Client: My starting design is a nanobody against a beta/gamma crystallin 'Greek key' domain-containing protein from Pseudomonadota.

Target: MLKTKVIVASLLMLAWPAVMQGAQWDSVTNKMNPVMGEAVAYDRSDCTAPGGQGYMVFQDKPGVTYSYVGSVFNDKTSCITIGTRTRIRMYQHKDFKGKTKDIDNADYDAIKQEAFSGWWDDTMSSIKVWKK

Nanobody: QVQLQESGGGLVQAGGSLRLSCAASGNIFKILEMGWYRQAPGKEREFVASINDGGKIDYADSVKGRFTISRDNAKNTVYLQMNSLKPEDTAVYYCAVIVRESPDNFRMEMYWGQGTQVTVSS

Folding the sequences together gives this model.
Amino acid sequence: MLKTKVIVASLLMLAWPAVMQGAQWDSVTNKMNPVMGEAVAYDRSDCTAPGGQGYMVFQDKPGVTYSYVGSVFNDKTSCITIGTRTRIRMYQHKDFKGKTKDIDNADYDAIKQEAFSGWWDDTMSSIKVWKK
Amino acid sequence: QVQLQESGGGLVQAGGSLRLSCAASGNIFKILEMGWYRQAPGKEREFVASINDGGKIDYADSVKGRFTISRDNAKNTVYLQMNSLKPEDTAVYYCAVIVRESPDNFRMEMYWGQGTQVTVSS
Repeated sequence: MLKTKVIVASLLMLAWPAVMQGAQWDSVTNKMNPVMGEAVAYDRSDCTAPGGQGYMVFQDKPGVTYSYVGSVFNDKTSCITIGTRTRIRMYQHKDFKGKTKDIDNADYDAIKQEAFSGWWDDTMSSIKVWKK
Repeated sequence: QVQLQESGGGLVQAGGSLRLSCAASGNIFKILEMGWYRQAPGKEREFVASINDGGKIDYADSVKGRFTISRDNAKNTVYLQMNSLKPEDTAVYYCAVIVRESPDNFRMEMYWGQGTQVTVSS
């Protein structure tokens, strides 16, 4: 009885210093799953990356800004996933210019997914990401 | 984890030249794109120039003909040659890279340097 209580306390101590981890790859769904303060853009409209291809991670971190998503993802985003308690603003042009689209995930437990169609499909050039 | 170190900033008179360098190090499988951005006080950080691993180069309209980007893949280093500098070029200049950290997946991530000050006096 007393040994079991000590073992449980030791396990809790080991779990406490767990390193904060960012987005995690899920090989079953072929998704890079964002955590709070992150978004993941995909070239495919189903928000999957078969073979690990065609995605980019965006983060709300000090000193990180996405005034350009780069030539690799410029005008290629067809789907985005958004971590819990995270908001994004997508921009049509570099430097946070042009038309905007805001997507807000207020959920505490579930990642939000949004596929794009019409003029927003393959349009994003810059993005802002915030924790709520 | 990737570290970027910018160098070559400083004070220069209008019409002068500076050459910026930025070396990338750390956990890098492949550098897909390297670029320069700048931020003046009270403004958003803006795009200046980029070069990807296929050699495609892009410039902001405000610097075309005056600035030249290049890269040395052996050194994981990007350069910005800035000629005919104007007072409106005054800013903190930031290096950024898009990298893959693993051959086993195509996770792309953007990393930033701490910046180097460029001041152009009239």

Numbering is sequential along each chain. How does the binder sit?

Consultant: Every structure and outcome here is a computer prediction, not a laboratory measurement. The binder's CDR3 lies along the target's Tyr55–Val57 strand. Its framework covers the target's loop around Tyr68 and reaches Lys94 and Phe96, while its Glu33 and Asn52 hydrogen-bond to target Ser71.

Client: Does Phe106→Val in the binder's CDR3 damage binding?

Consultant: It doesn't; predicted binding is stable. Phe106 rests on target Gly52 and Gln53, and valine keeps both while adding Gly54 and Tyr55. The ring seems dispensable, but the starting design remains the incumbent, the best so far.

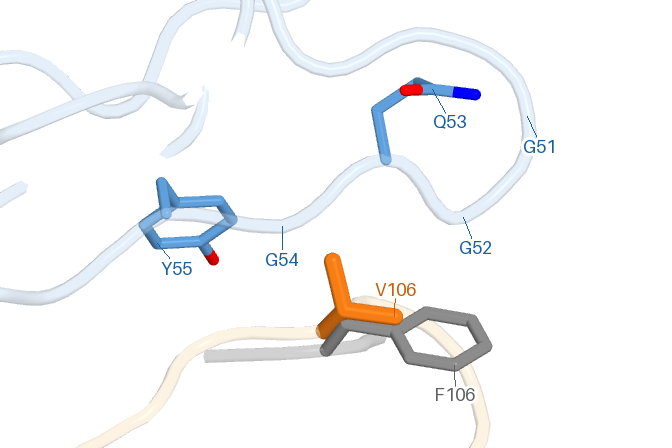
Phe106→Val beside target Gly51–Tyr55, with the old side chain gray, the new one orange and target residues blue. Throughout, dashed lines are the polar contacts of just the one model drawn; the description keeps to bonds found in a majority of the models.

Client: Does Gly54→Asp in the binder's CDR2 make it stick better?

Consultant: No, modelled binding stays roughly where it was. Neither residue holds a steady contact with the target, so the new charge has no evident partner. Binder Phe106 loses target Gln53 at little apparent cost.

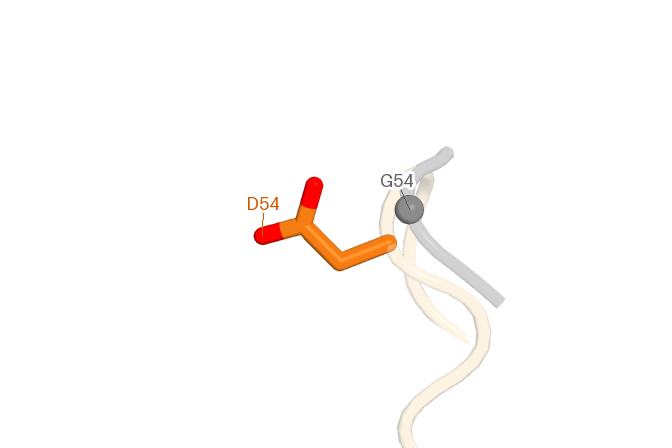
Gly54→Asp in the binder, with no target residue close enough to draw.

Client: What does Phe106→Trp do to the strength of the complex?

Consultant: Nothing notable is predicted. The bigger ring touches the same target Gly52 and Gln53, while binder Arg107 loses target Met32. Extra bulk seems to buy nothing here.

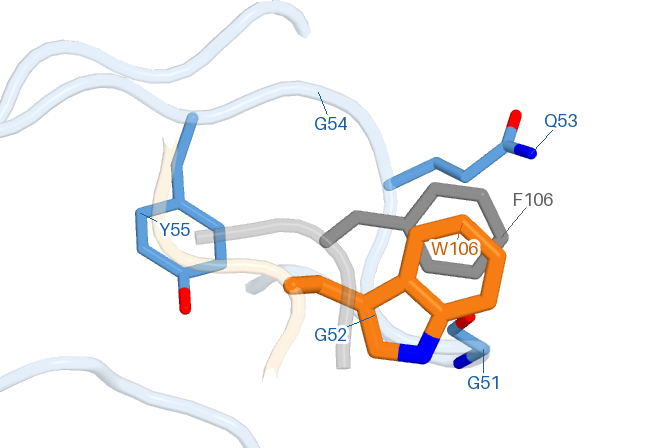
Phe106→Trp beside target Gly51–Tyr55.

Client: Predict the effect of Asp58→Glu, in CDR2, on complex formation.

Consultant: It is predicted to be favored. Asp58 has no steady target contact, whereas glutamate packs against and hydrogen-bonds to target Tyr68 and forms a salt bridge with Lys94. One more methylene probably brings the same charge within reach. This design becomes the incumbent.

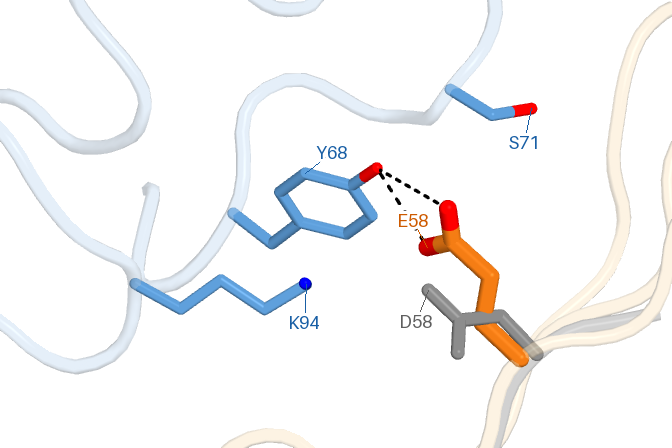
Asp58→Glu with target Tyr68, Ser71 and Lys94.

Client: Is Arg107→Trp, in CDR3, harmful to binding?

Consultant: It is; predicted binding suffers badly. Arginine lies against target Tyr55, while tryptophan meets Met32 instead. Binder Glu33 and Ile98 also lose target Val72, and binder Met108 loses Met56, suggesting a disturbance beyond the changed site.

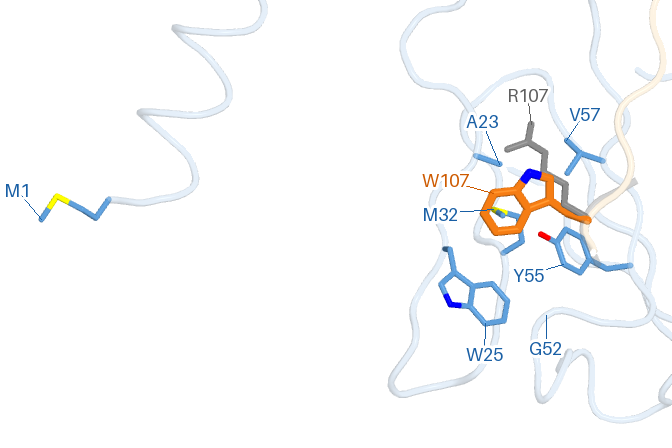
Arg107→Trp with target residues including Met32, Tyr55 and Val57.

Client: Would Met110→Glu, also in CDR3, improve the hold?

Consultant: No, modelled binding is far worse. Methionine nestles against target Met56 and Tyr66, and with glutamate no reliable pose emerges. A charge is plausibly costly on that nonpolar patch.

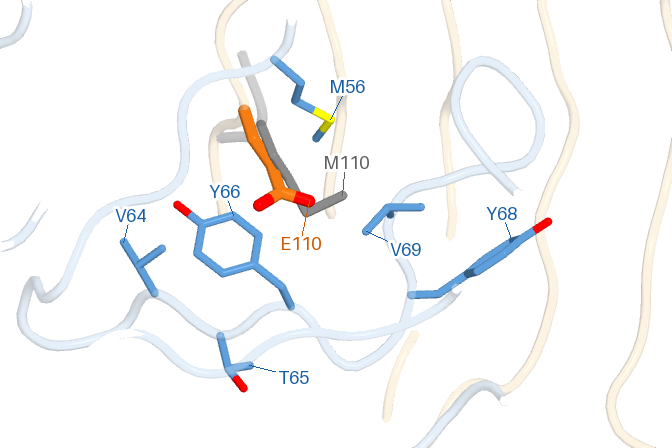
Met110→Glu laid onto the earlier design's pose, near target Met56 and Tyr66.

Client: How does Glu33→Asp, in CDR1, affect the complex's strength?

Consultant: It is expected to weaken it greatly. Aspartate keeps the hydrogen bonds to target Ser71, but loses the packing on Gly70 and Ser71 and the bond to Val72's backbone. Binder Trp112 also loses its bond to target Thr65. The charge is unchanged, so reach seems to matter.

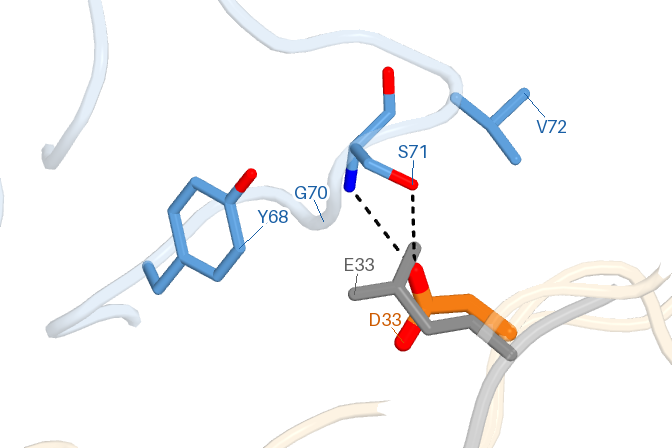
Glu33→Asp with target Tyr68, Gly70, Ser71 and Val72.

Client: What is the forecast for Glu109→Tyr, in CDR3?

Consultant: Complex formation is predicted to be strongly disfavored. Glutamate only grazes target Gln59, yet the tyrosine design has no dependable pose. So faint a contact doesn't explain the loss.

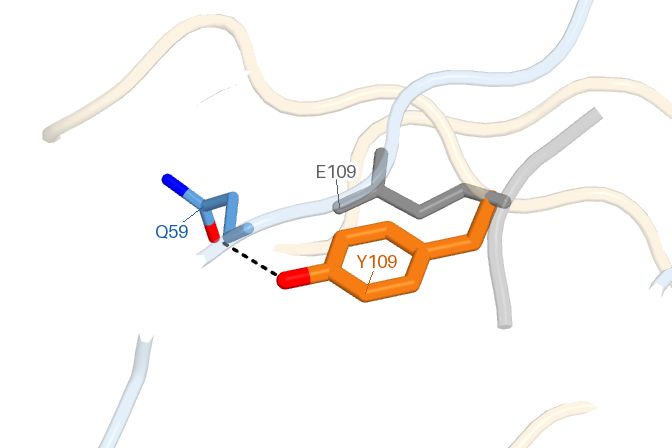
Glu109→Tyr near target Gln59.

Client: Assess whether Arg107→Ile damages binding.

Consultant: It does; computed binding falls sharply. Isoleucine keeps target Tyr55, adds a backbone hydrogen bond to it and picks up Met32. These contacts don't account for the drop, though arginine's charge or flexibility may be missed.

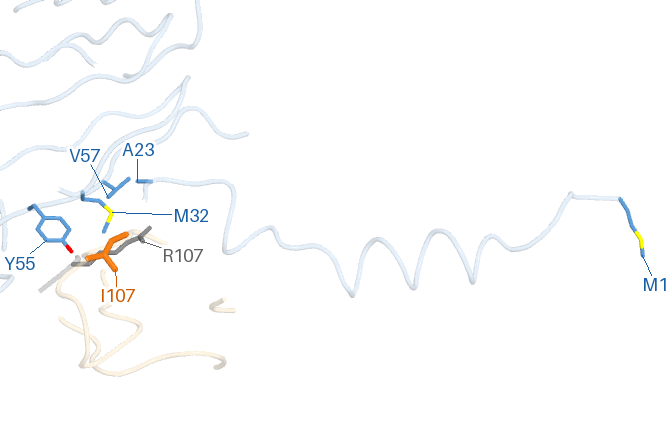
Arg107→Ile with target residues including Met32, Tyr55 and Val57.

Client: Does the binder stick better with Met110→Ile?

Consultant: No, its predicted binding is much worse. Isoleucine keeps target Tyr66 but loses Met56, and binder Trp112 loses its hydrogen bond to the backbone of target Thr65. Being nonpolar seems insufficient; methionine's long, unbranched shape probably matters too.

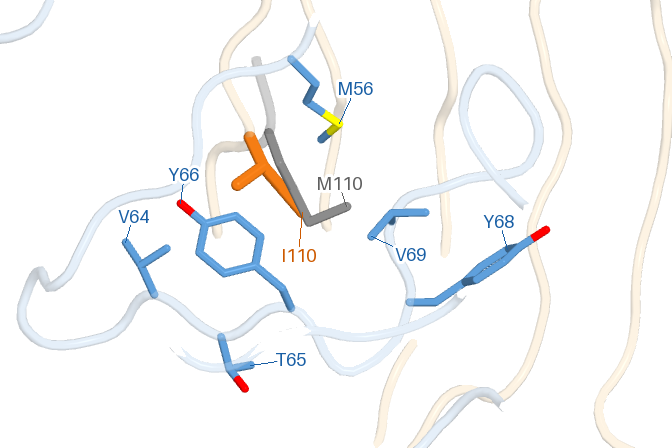
Met110→Ile with target residues including Met56, Thr65 and Tyr66.

Client: What does Met108→Phe, in CDR3, do to the complex?

Consultant: It strengthens it in the prediction. Phenylalanine keeps methionine's contacts with target Met56, Val72 and Phe73 and adds Gly54. Its backbone pairs with target Val57 as well as Tyr55, and binder Phe106 gains a backbone bond to Tyr55, though binder Glu33 loses its bond to target Val72. The ring may fill this hydrophobic patch better and steady the loop. It joins Glu58 in the new incumbent.

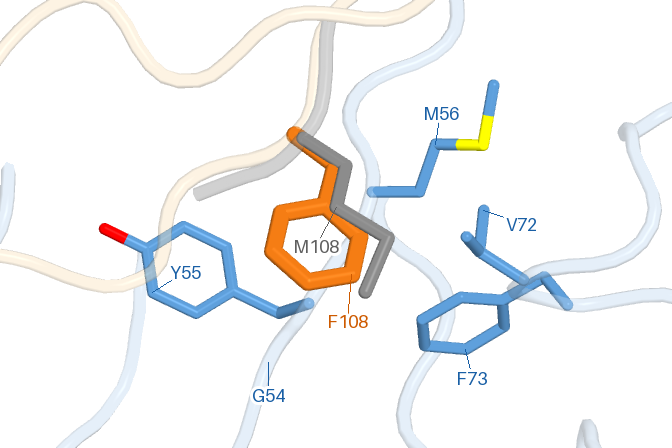
Met108→Phe with target Gly54, Tyr55, Met56, Val72 and Phe73.

Client: Predict how Arg107→Tyr affects complex formation.

Consultant: It is expected to be heavily disfavored. Arginine now touches target Tyr55 and Val57; tyrosine keeps both and adds Met32. However, the backbone bonds from binder Phe106 to target Tyr55 and from binder Phe108 to target Val57 disappear, so the strand pairing seems to loosen.

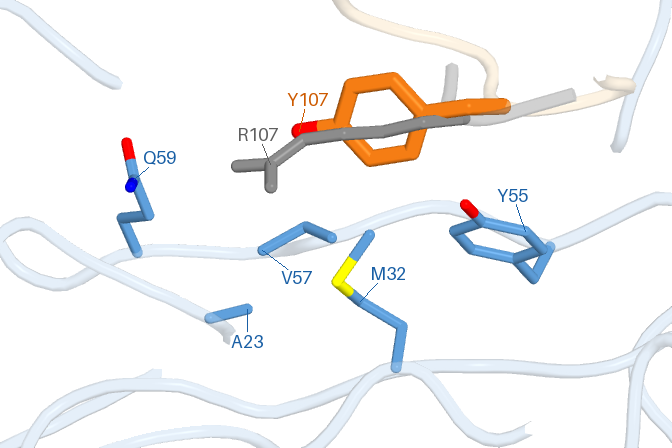
Arg107→Tyr with target residues including Met32, Tyr55 and Val57.

Client: Does Arg107→Gly hurt binding?

Consultant: Yes, modelled binding suffers, though less than with the larger replacements. Glycine hardly meets target Tyr55 and loses Val57. Binder Phe106 loses target Gln53 and its backbone bond to Tyr55, and binder Phe108 loses target Gly54. Arginine may help position its neighbors.

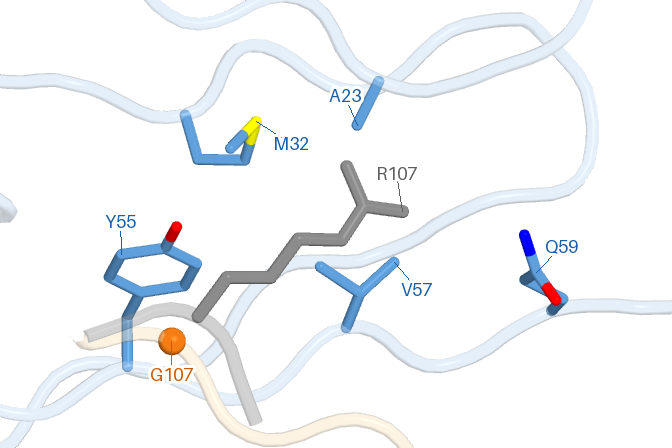
Arg107→Gly with target residues including Tyr55 and Val57.

Client: Would Phe106→Asp give a tighter hold?

Consultant: No, predicted binding is far worse. Aspartate still touches target Gln53, but its backbone bonds to Gly52 instead of Tyr55. Despite some gains elsewhere, binder Ile98 loses target Met56 and binder Arg107 loses Val57. The charge may pull the loop out of position.

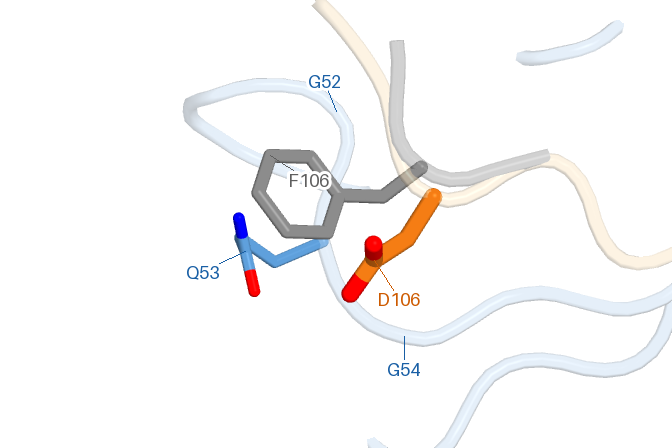
Phe106→Asp with target Gly52, Gln53 and Gly54.

Client: What happens to the complex's strength with Phe106→Pro?

Consultant: The computed complex is stronger. Proline leaves target Gly52 and Gln53 for the rings of Trp25 and Tyr55, keeping the backbone bond to Tyr55. Binder Asn105 now touches target Trp25 and hydrogen-bonds to Tyr55, although binder Ile98 loses target Val72. Proline often packs well against aromatics, and its rigidity may shape the turn. The incumbent now carries Glu58, Phe108 and Pro106.

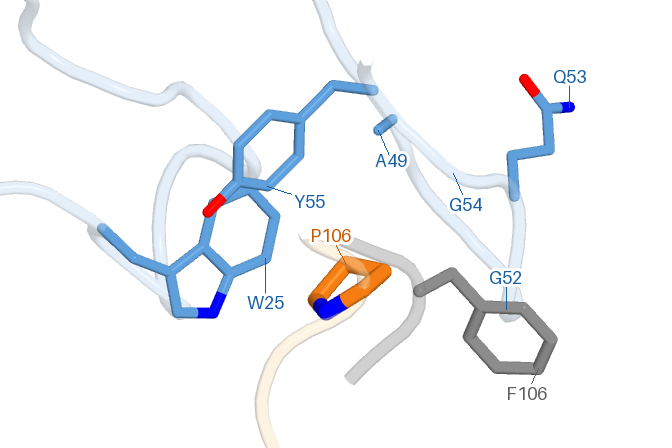
Phe106→Pro with target residues including Trp25, Gly52, Gln53 and Tyr55.

Client: What outcome do you expect from Glu33→Leu?

Consultant: Complex formation is predicted to be strongly disfavored, with no trustworthy pose. Glutamate packs on target Gly70 and Ser71 and hydrogen-bonds to Ser71, which leucine's side chain cannot do. Taken with aspartate, this suggests the site needs both polarity and length.

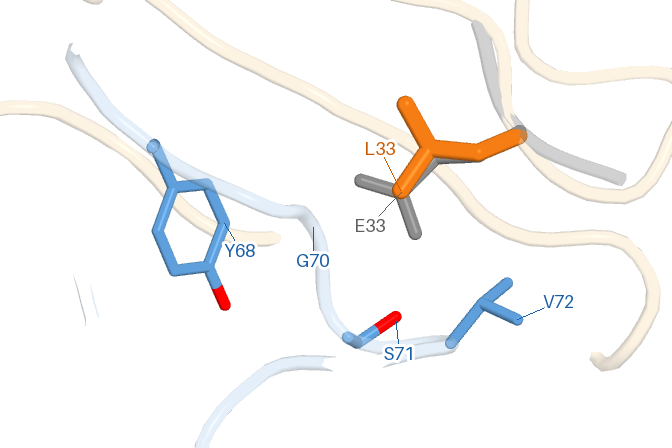
Glu33→Leu with target Tyr68, Gly70, Ser71 and Val72.

Client: On this incumbent, does Arg107→Trp damage binding?

Consultant: It does; predicted binding again drops steeply. Tryptophan trades target Val57 for Met32 and makes a backbone bond to Tyr55. But binder Asn105 and Pro106 lose their hydrogen bonds to target Tyr55, and Asn105 loses Trp25, apparently undoing much of what proline brings.

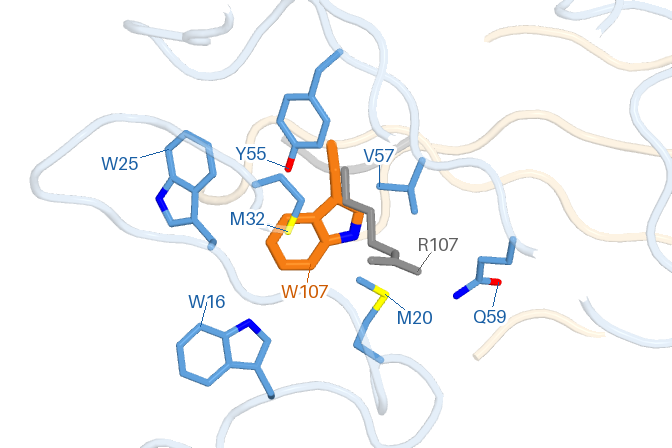
Arg107→Trp with target residues including Trp25, Met32, Tyr55 and Val57.

Client: Which design is best overall?

Consultant: The one with Asp58→Glu + Phe106→Pro + Met108→Phe. Its modelled interface is confident, and it is predicted to bind far better than the start.

Sequence: QVQLQESGGGLVQAGGSLRLSCAASGNIFKILEMGWYRQAPGKEREFVASINDGGKIEYADSVKGRFTISRDNAKNTVYLQMNSLKPEDTAVYYCAVIVRESPDNPRFEMYWGQGTQVTVSS

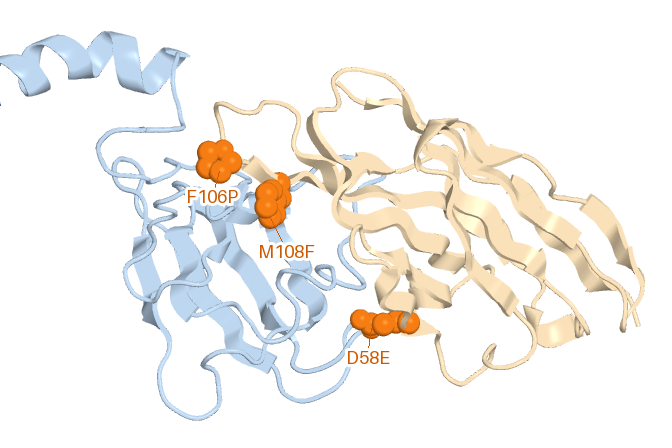
The whole final complex, with the target pale blue, the binder pale orange and side chains that differ from the start as orange spheres.

Client: So what does this target want from a binder?

Consultant: The predictions favor a CDR3 that pairs its backbone with target Tyr55 and Val57. Along it, they favor proline at binder position 106 against target Trp25 and Tyr55, arginine at 107, phenylalanine at 108 against target Met56, Val72 and Phe73, and methionine at 110 against target Tyr66. They also favor long acidic side chains at binder 33, for target Ser71, and at 58, for target Tyr68 and Lys94. The binder's framework residues Tyr37, Glu44, Arg45, Phe47 and Trp112 supply further contact, but their preferences are untested.

The predictions argue against shortening Glu33 or making it nonpolar, aspartate at 106, tyrosine at 109, and glutamate or isoleucine at 110. They also disfavor every replacement tried for Arg107, even those that add contacts.